Substitutions in a helical minibinder against nematode profilin

The binder covered a patch of nematode profilin, an actin-binding protein, where beta strands and their connecting loops lie beside a helix. The patch had a nonpolar middle and a rim rich in charged side chains.

Target sequence: MSGWNAYIDTMTGSAPSIKRAAIVGAADGAVWARTEDTNQFKASEVELKAFVALFDDITNVPSKGADIEGVHYVVPRVEESLIFGKKENTGFFAAKTKSAVLIAVYEGPNEVASQVRKAVESMQTYLTSAGY

Starting binder, 88 residues: SEEVEAEAAREIRGYERPTLRPIAVLNRILDRELARIRRRGRRRGASPEEVEAAEMRAENVVYYYWDILIRRLHRAIRRVRRRARAAQ

Predicted structure:
């Protein structure tokens, strides 16, 4: 648990536009770590289970959109293991590893989105190399 | 009511479908441009940082056009949902 919080801190520190983040189990959406206190990541167990299941049929996600924290996002782009969701001045990037899903919710203009993607993909790569 | 909700869903799909097509075109353009950037970087021995900066610039252009389309779509969806709520 405490080690997982360090990964949250690393992601949010590398891209300040990230306001809330979580690392959840890929099989069940169980929260391993999340931003807490003022910027608590607030998603229900049911919502997270449905969210991680999106990765099982990723090519259809743009047609469905994605819901997290009670917010519906349009999904303009997916990649093999990455989902980008967007709503107004907010968005998210979510990336899957073998055992985990990384979620980062950001606020800001379009120029920050690629920085958030980089932060999430870097952590995805790191966790994958560490065996997750 | 079920009928009101079904009508709203149909109307929303009517806005979504035209929006998804240009988004898909932009995705294909971005995929080709990223591939081109990566190939050029390998050919020229560019540092990973140089390639990433070029990729981010290409992404930001596409994200800009997505944002215009997606904001328009969300405004339409909000209007449809307001109307449906008022009808109930």
């Amino acid at each position: 648990m405490s080690g997982w919080n360090a990964y949250i801190d690393t992601m949010t520190g590398s891209a300040p536009s990230i306001k809330r983040a979580a690392i959840v189990g890929a099989a069940d959406g169980a929260v391993w770590a999340r931003t807490e206190d003022t910027n608590q990541f607030k998603a229900s167990e049911v919502e997270l289970k449905a969210f991680v299941a999106l990765f099982d049929d990723i090519t259809n996600v743009p047609s469905k959109g994605a819901d997290i924290e009670g917010v519906h996002y349009v999904v303009p782009r997916v990649e093999e293991s990455l989902i980008f969701g967007k709503k107004e001045n907010t968005g998210f990037f979510a990336a899957k590893t073998k055992s985990a899903v990384l979620i980062a919710v950001y606020e800001g203009p379009n120029e920050v989105a690629s920085q958030v993607r980089k932060a999430v993909e870097s952590m995805q790569t790191y966790l994958t190399s560490a065996g997750y | 009511s079920e009928e009101v909700e079904a009508e709203a869903a149909r109307e929303i799909r009517g806005y979504e479908r035209p929006t998804l097509r240009p988004i898909a075109v932009l995705n294909r353009i971005l995929d080709r441009e990223l591939a081109r950037i990566r190939r050029r970087g390998r050919r020229r021995g560019a540092s990973p940082e140089e390639v990433e900066a070029a990729e981010m610039r290409a992404e930001n252009v596409v994200y800009y056009y997505w944002d215009i389309l997606i904001r328009r779509l969300h405004r339409a969806i909000r209007r449809v949902r307001r109307r449906a709520r008022a009808a109930q």

The binder's first helix lay against the target loop carrying Pro76 and Arg77. Its second ran from the target helix (Asn110 to Lys118), across the strand residues Val74, Phe84 and Lys86, to the loop at Glu88 and Asn89. All structures, and all verdicts on whether binding rose, fell or held, came from computation rather than measurement. Each trial modified the best design so far, called the reference, and was compared with it.

1. R71P replaced a second-helix arginine that rested against target Glu88 and hydrogen-bonded to Asn89. The variant underperformed in silico. Proline made no lasting contact, and although binder Asp67 and His74 gained hydrogen bonds to the target backbone, these apparently did not offset the lost loop contacts or possible strain in the helix.

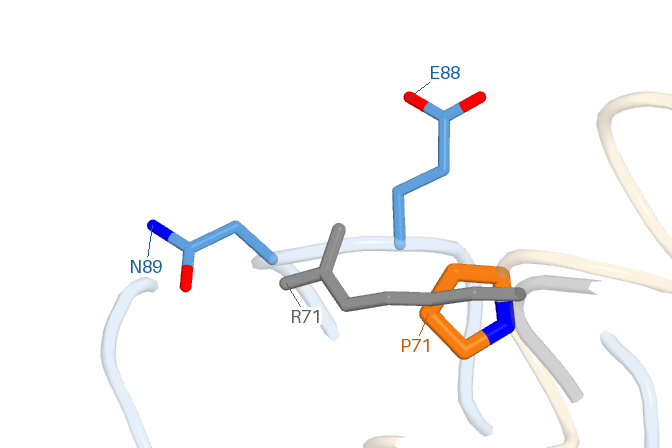
R71P is shown near Glu88 and Asn89, with the old side chain gray, the new one orange and these target residues blue. In every panel, a dashed line is a polar contact in that particular model; the text counts only contacts that most of the models share.

2. M56D exchanged a methionine lying against Ser114 and Gln115 of the target helix. The predicted effect was neutral. Aspartate formed salt bridges with target Arg117 and Lys118, but binder Glu59, Asn60 and Tyr63 lost contacts along that helix, so the gains and losses probably cancelled.

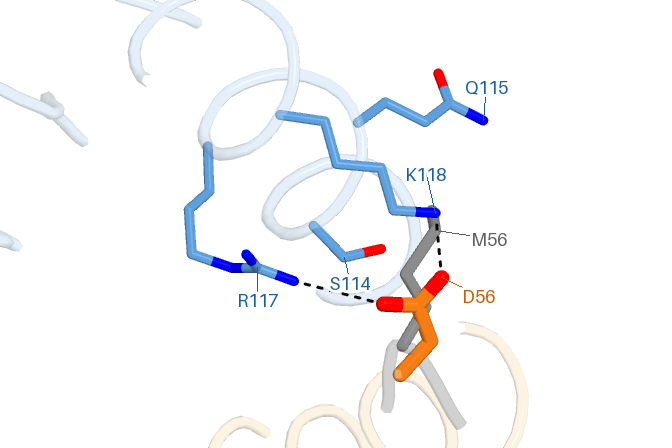
M56D is shown with target Ser114, Gln115, Arg117 and Lys118.

3. R78H altered the far end of the second helix, where arginine formed a salt bridge with target Glu88. The design was level with the reference by the score. Histidine did not engage the target, suggesting that this peripheral ion pair contributed little.

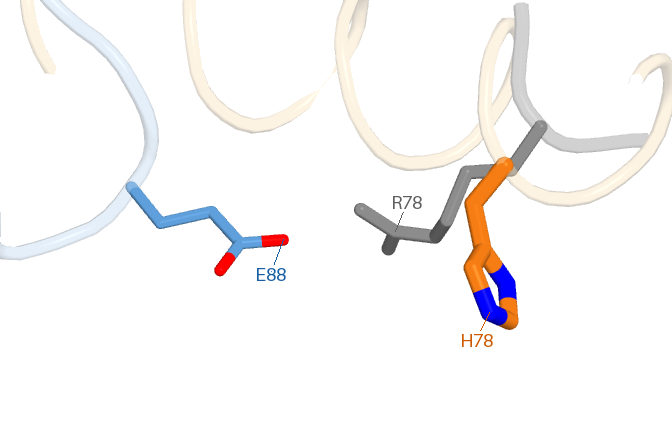
R78H appears beside target Glu88.

4. E52W replaced a glutamate that both packed against and paired its charge with target Lys118. Performance in silico was essentially unchanged. Tryptophan still leaned on the lysine, while binder Met56 lost touch with target Gln115. The salt bridge seemed dispensable, at least with packing retained.

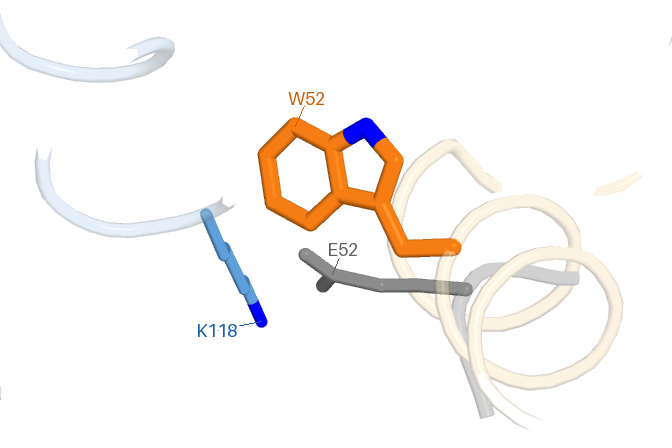
E52W appears beside target Lys118.

5. N60S+Y64V changed an asparagine hydrogen-bonded to target Ser114 and a tyrosine that grazed target Asn110. Together they had no appreciable predicted effect. Each new residue only brushed its predecessor's partner, and binder Glu59 took up a hydrogen bond to Ser114, perhaps compensating.

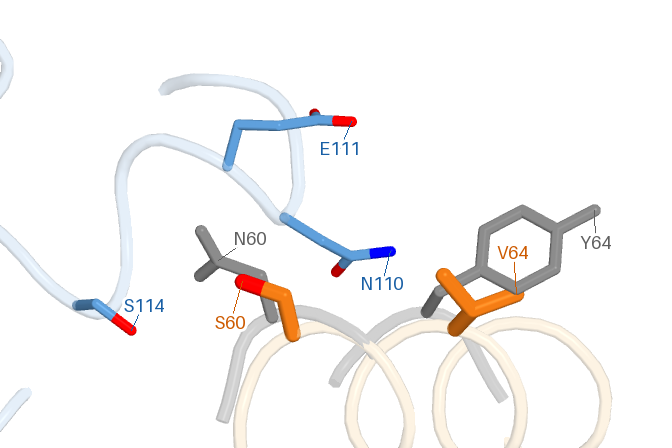
N60S+Y64V is shown with target Asn110, Glu111 and Ser114.

6. N27W replaced a first-helix asparagine that hydrogen-bonded to the backbone of target Pro76 and to Arg77, against which it also packed. The variant was far inferior by the score, and the binder could not be placed reliably. An indole probably could neither fit this site nor reproduce the small amide's hydrogen bonding.

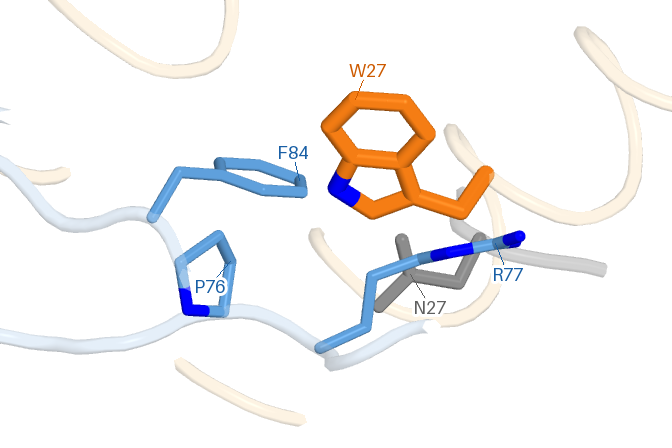
N27W is shown with target Pro76, Arg77 and Phe84.

7. N60K returned to the asparagine that hydrogen-bonded to target Ser114. The predicted effect was positive, and this design became the reference. Lysine only skimmed target Asn110 and Glu111, while binder Glu59 gained a hydrogen bond to Ser114. That bond had also appeared in trial 5 without net benefit, so loose attraction to Glu111 may have mattered, though the contacts did not settle it.

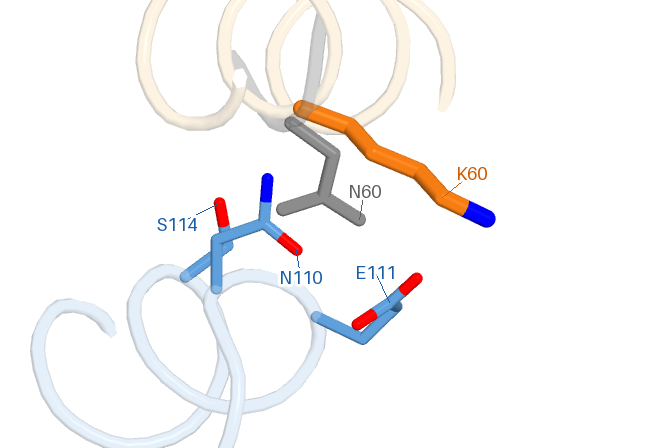
N60K is shown with target Asn110, Glu111 and Ser114.

8. D31Y exchanged the first-helix aspartate that formed a salt bridge with target Arg77. The design underperformed severely in silico, and no dependable binding geometry emerged. The carboxylate likely helped anchor the helix on that arginine, a role poorly suited to a bulky, neutral ring.

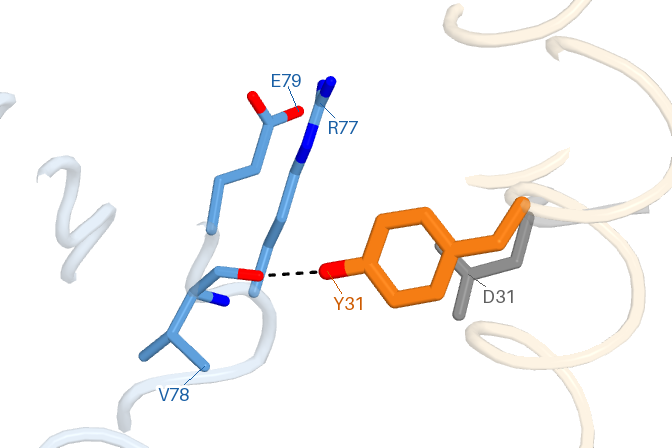
D31Y appears with target Arg77, Val78 and Glu79.

9. W66F changed the central tryptophan of the second helix, which lay against target Pro76, Arg77 and Phe84. The result was far superior by the score and was carried forward. Phenylalanine kept the contacts with Pro76 and Arg77 but no longer reached Phe84. The contacts alone did not explain the gain; possibly the smaller ring let the helices seat more comfortably.

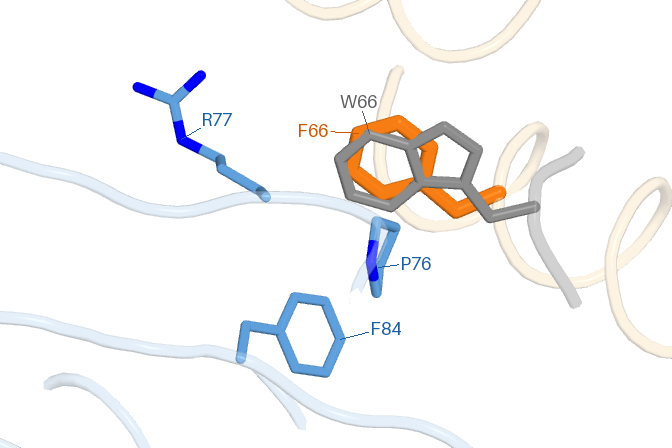
W66F is shown with target Pro76, Arg77 and Phe84.

10. I70E replaced an isoleucine nestled among target Val74, Pro76 and Lys86. Its predicted effect was negative. Glutamate touched target Val74, Lys86 and Lys87 and hydrogen-bonded to the Glu88 backbone, but left Pro76. Stripping water from a charge on this largely nonpolar spot probably cost more than the new contacts returned.

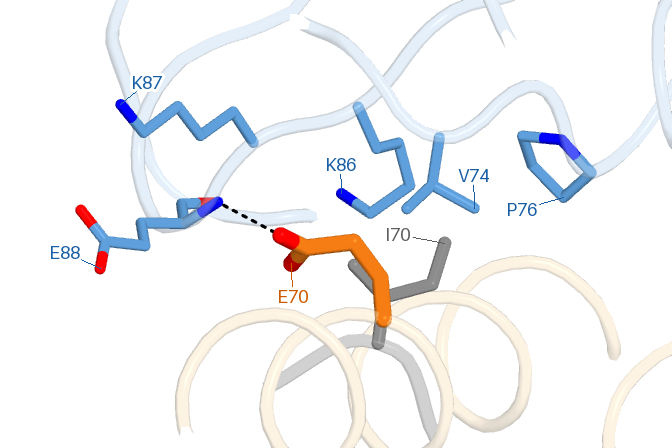
I70E appears with target Val74, Pro76, Lys86, Lys87 and Glu88.

11. Y64L changed the tyrosine in glancing contact with target Asn110. The variant matched the reference in silico. Leucine was just as marginal there, consistent with a position that contributed little to the interface.

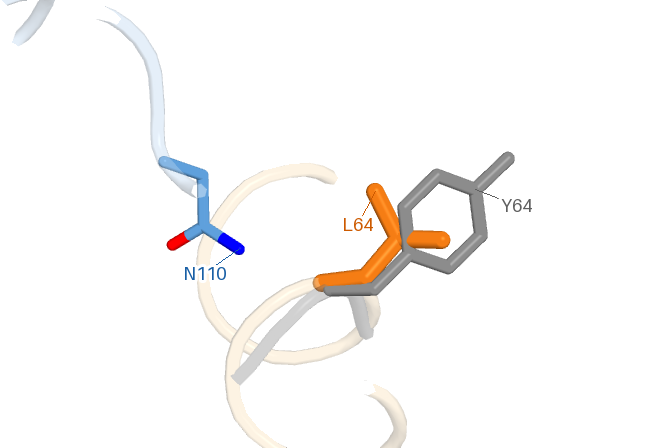
Y64L appears beside target Asn110.

12. R71L+L73P replaced the arginine at target Glu88 and Asn89 and a leucine that brushed target Val74. The predicted effect was strongly negative. Binder Leu71 lay on target Val74 and Lys86, Pro73 had no stable partner, and binder Asp67 lost its packing and salt bridge with Lys86. In the first helix, Glu16 newly reached target His72, and Leu20 met target Pro62 and Ser63. This suggested a shifted binder, perhaps through a proline kink, but the substitutions' effects could not be separated.

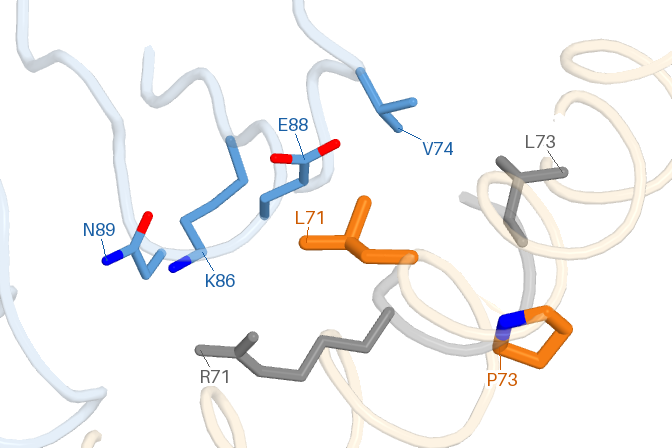
R71L+L73P is shown with target Val74, Lys86, Glu88 and Asn89.

13. I23W exchanged a first-helix isoleucine resting on target Pro76. By the score, it was markedly inferior. Tryptophan reached target Val74 as well as Pro76, but binder Asp67 stopped packing against target Lys86, and the backbone of binder Tyr63 lost a hydrogen bond to target Asn110. The extra bulk may have levered the second helix out of position.

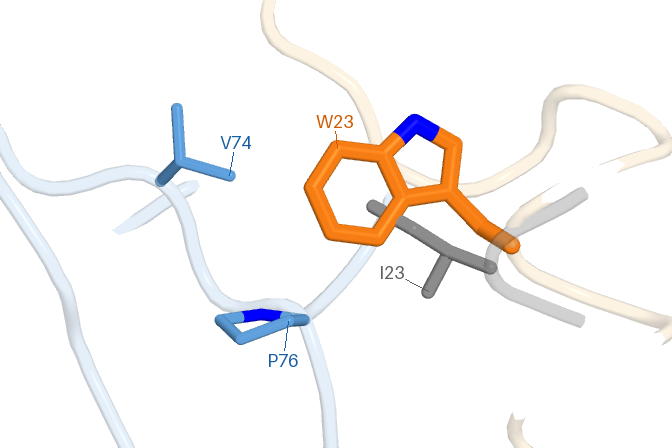
I23W appears with target Val74 and Pro76.

14. F66P replaced the phenylalanine lying on target Pro76 and Arg77. The variant underperformed the reference in silico. Proline made no persistent contact; binder Val62 moved onto Arg77, while Met56 and Glu59 lost contacts with the target helix. Loss of the ring and distortion of the binder helix were both plausible causes.

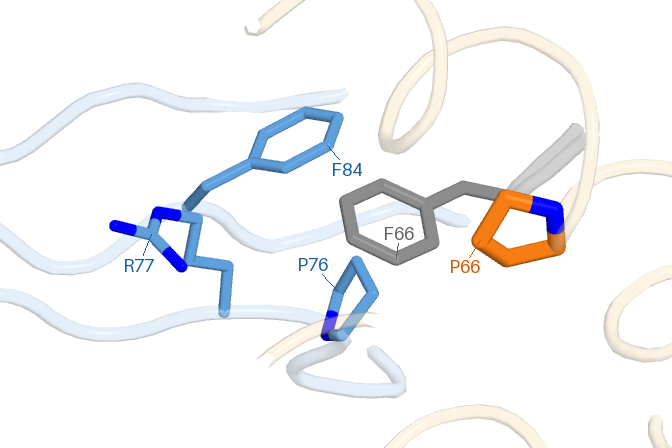
F66P is shown with target Pro76, Arg77 and Phe84.

15. I70R revisited the isoleucine among target Val74, Pro76 and Lys86. The predicted effect was large and negative, and the complex could not be modelled with confidence. As with glutamate, a charge seemed ill suited to this spot, and arginine's length and repulsion from Lys86 may have added to the penalty.

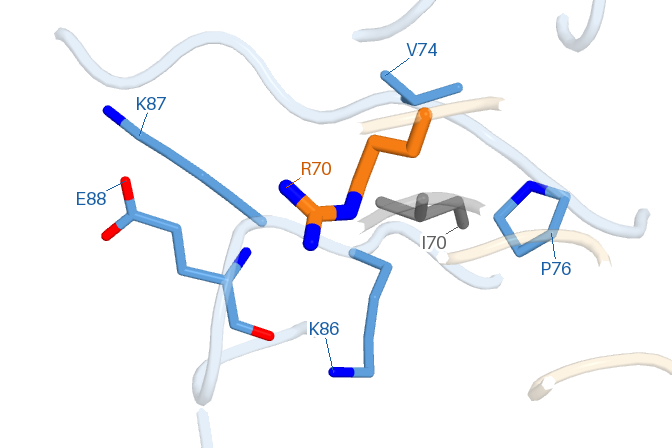
I70R appears with target Val74, Pro76, Lys86, Lys87 and Glu88.

16. R71W put an aromatic residue in place of the arginine contacting target Glu88 and Asn89. It was inferior by the score. Tryptophan retained the packing against Glu88 but not the hydrogen bond to Asn89, and the backbone hydrogen bond to target Asn110 passed from binder Tyr63 to Lys60. Packing alone apparently could not stand in for arginine.

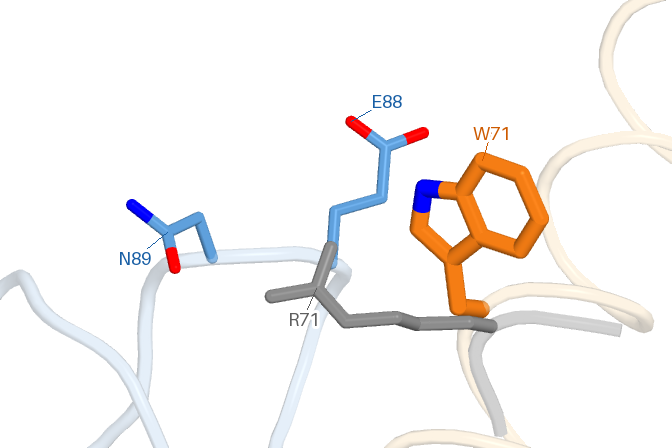
R71W is shown with target Glu88 and Asn89.

17. R71S exchanged the same arginine, at target Glu88 and Asn89, for a small polar residue. The design underperformed in silico. Serine held no steady contact and the rest of the interface was unchanged, suggesting that arginine's reach to this loop was itself useful in this reference.

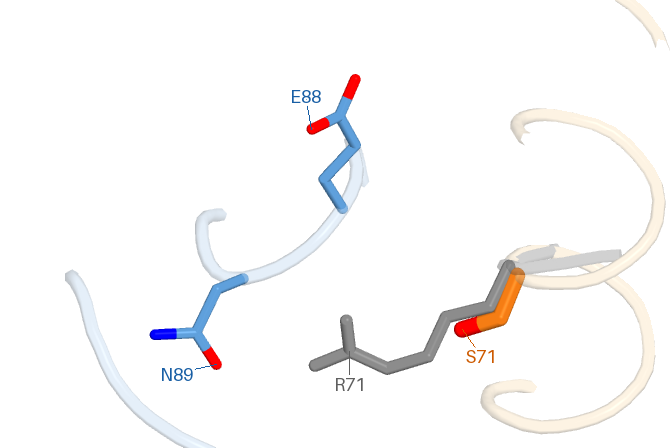
R71S is shown with target Glu88 and Asn89.

18. V25P+E59Y changed a first-helix valine with no regular target partner and a second-helix glutamate. The latter packed and formed a salt bridge with target Arg117, hydrogen-bonded to Ser114 and sat near Glu79. The pair outperformed the reference in silico and replaced it. Binder Tyr59 hydrogen-bonded to target Glu79 and Arg117 while still lying against the arginine, binder Tyr63 gained contact with target Ser114, and Pro25 stayed off the interface. Trading repulsion between acids for a hydrogen bond was a plausible explanation, but neither substitution was tested alone.

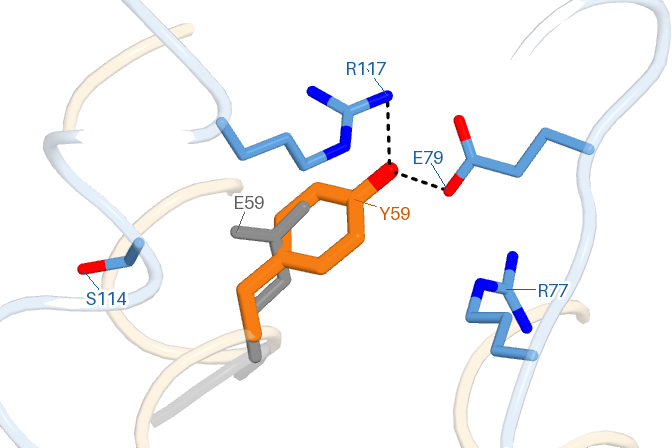
E59Y appears with target Arg77, Glu79, Ser114 and Arg117.

19. R71S+H74Y replaced the arginine, which by then only hydrogen-bonded to target Asn89, and a histidine resting on target Lys87 and Glu88. The predicted effect was neutral, so the reference stood. Serine again found no partner, and tyrosine kept the histidine's contacts. Given trial 17, either tyrosine compensated or arginine mattered less in this background.

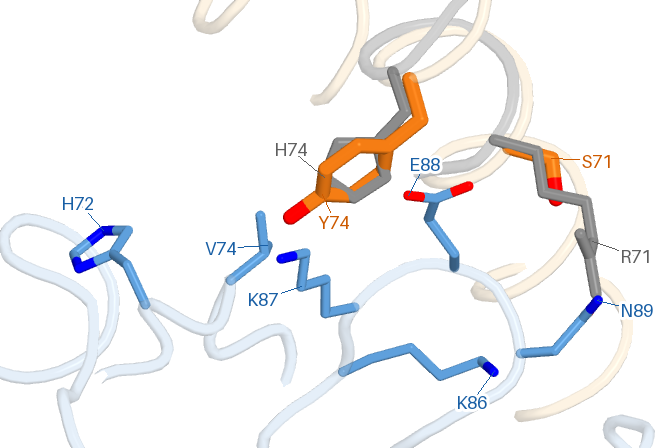
R71S+H74Y is shown with target His72, Val74, Lys86, Lys87, Glu88 and Asn89.

The best design came from trial 18 and carried V25P+E59Y+N60K+W66F. It was far superior to the starting binder by the score, and its interface was predicted with confidence.

Final sequence: SEEVEAEAAREIRGYERPTLRPIAPLNRILDRELARIRRRGRRRGASPEEVEAAEMRAYKVVYYYFDILIRRLHRAIRRVRRRARAAQ

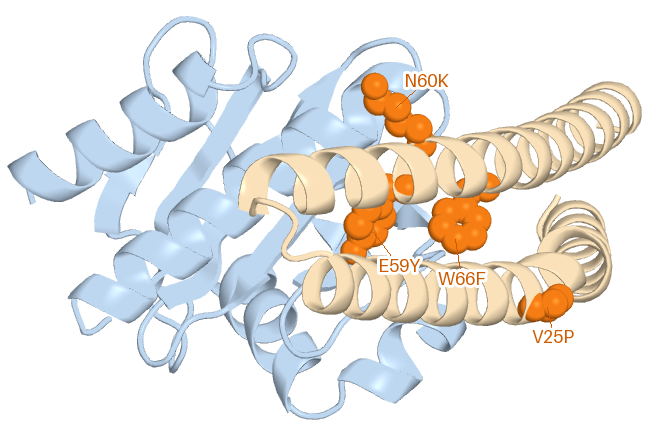
The final complex is shown with the target pale blue, the binder pale orange and the side chains that differ from the start as orange spheres.

The predictions favored a close fit around target Pro76 and Arg77. On the binder, that meant a modest aliphatic residue at 23, a small hydrogen-bonding amide at 27, an acid at 31, phenylalanine in preference to tryptophan at 66, and a nonpolar residue such as isoleucine at 70. Binder Tyr63, against target Phe84 and Phe93, and binder Asp67, paired with target Lys86, also sat centrally, although neither was varied.

Toward the rim, the predictions favored lysine at binder position 60 and tyrosine at 59, the latter seen only alongside Pro25. Arginine at 71 was preferred to every single substitution tried there, whereas positions 52, 56, 64 and 78 tolerated the changes made. The things to avoid, by these predictions, were large aromatics at 23, 27 and 31, either charge at 70, and proline in the stretch of the second helix that crossed the target.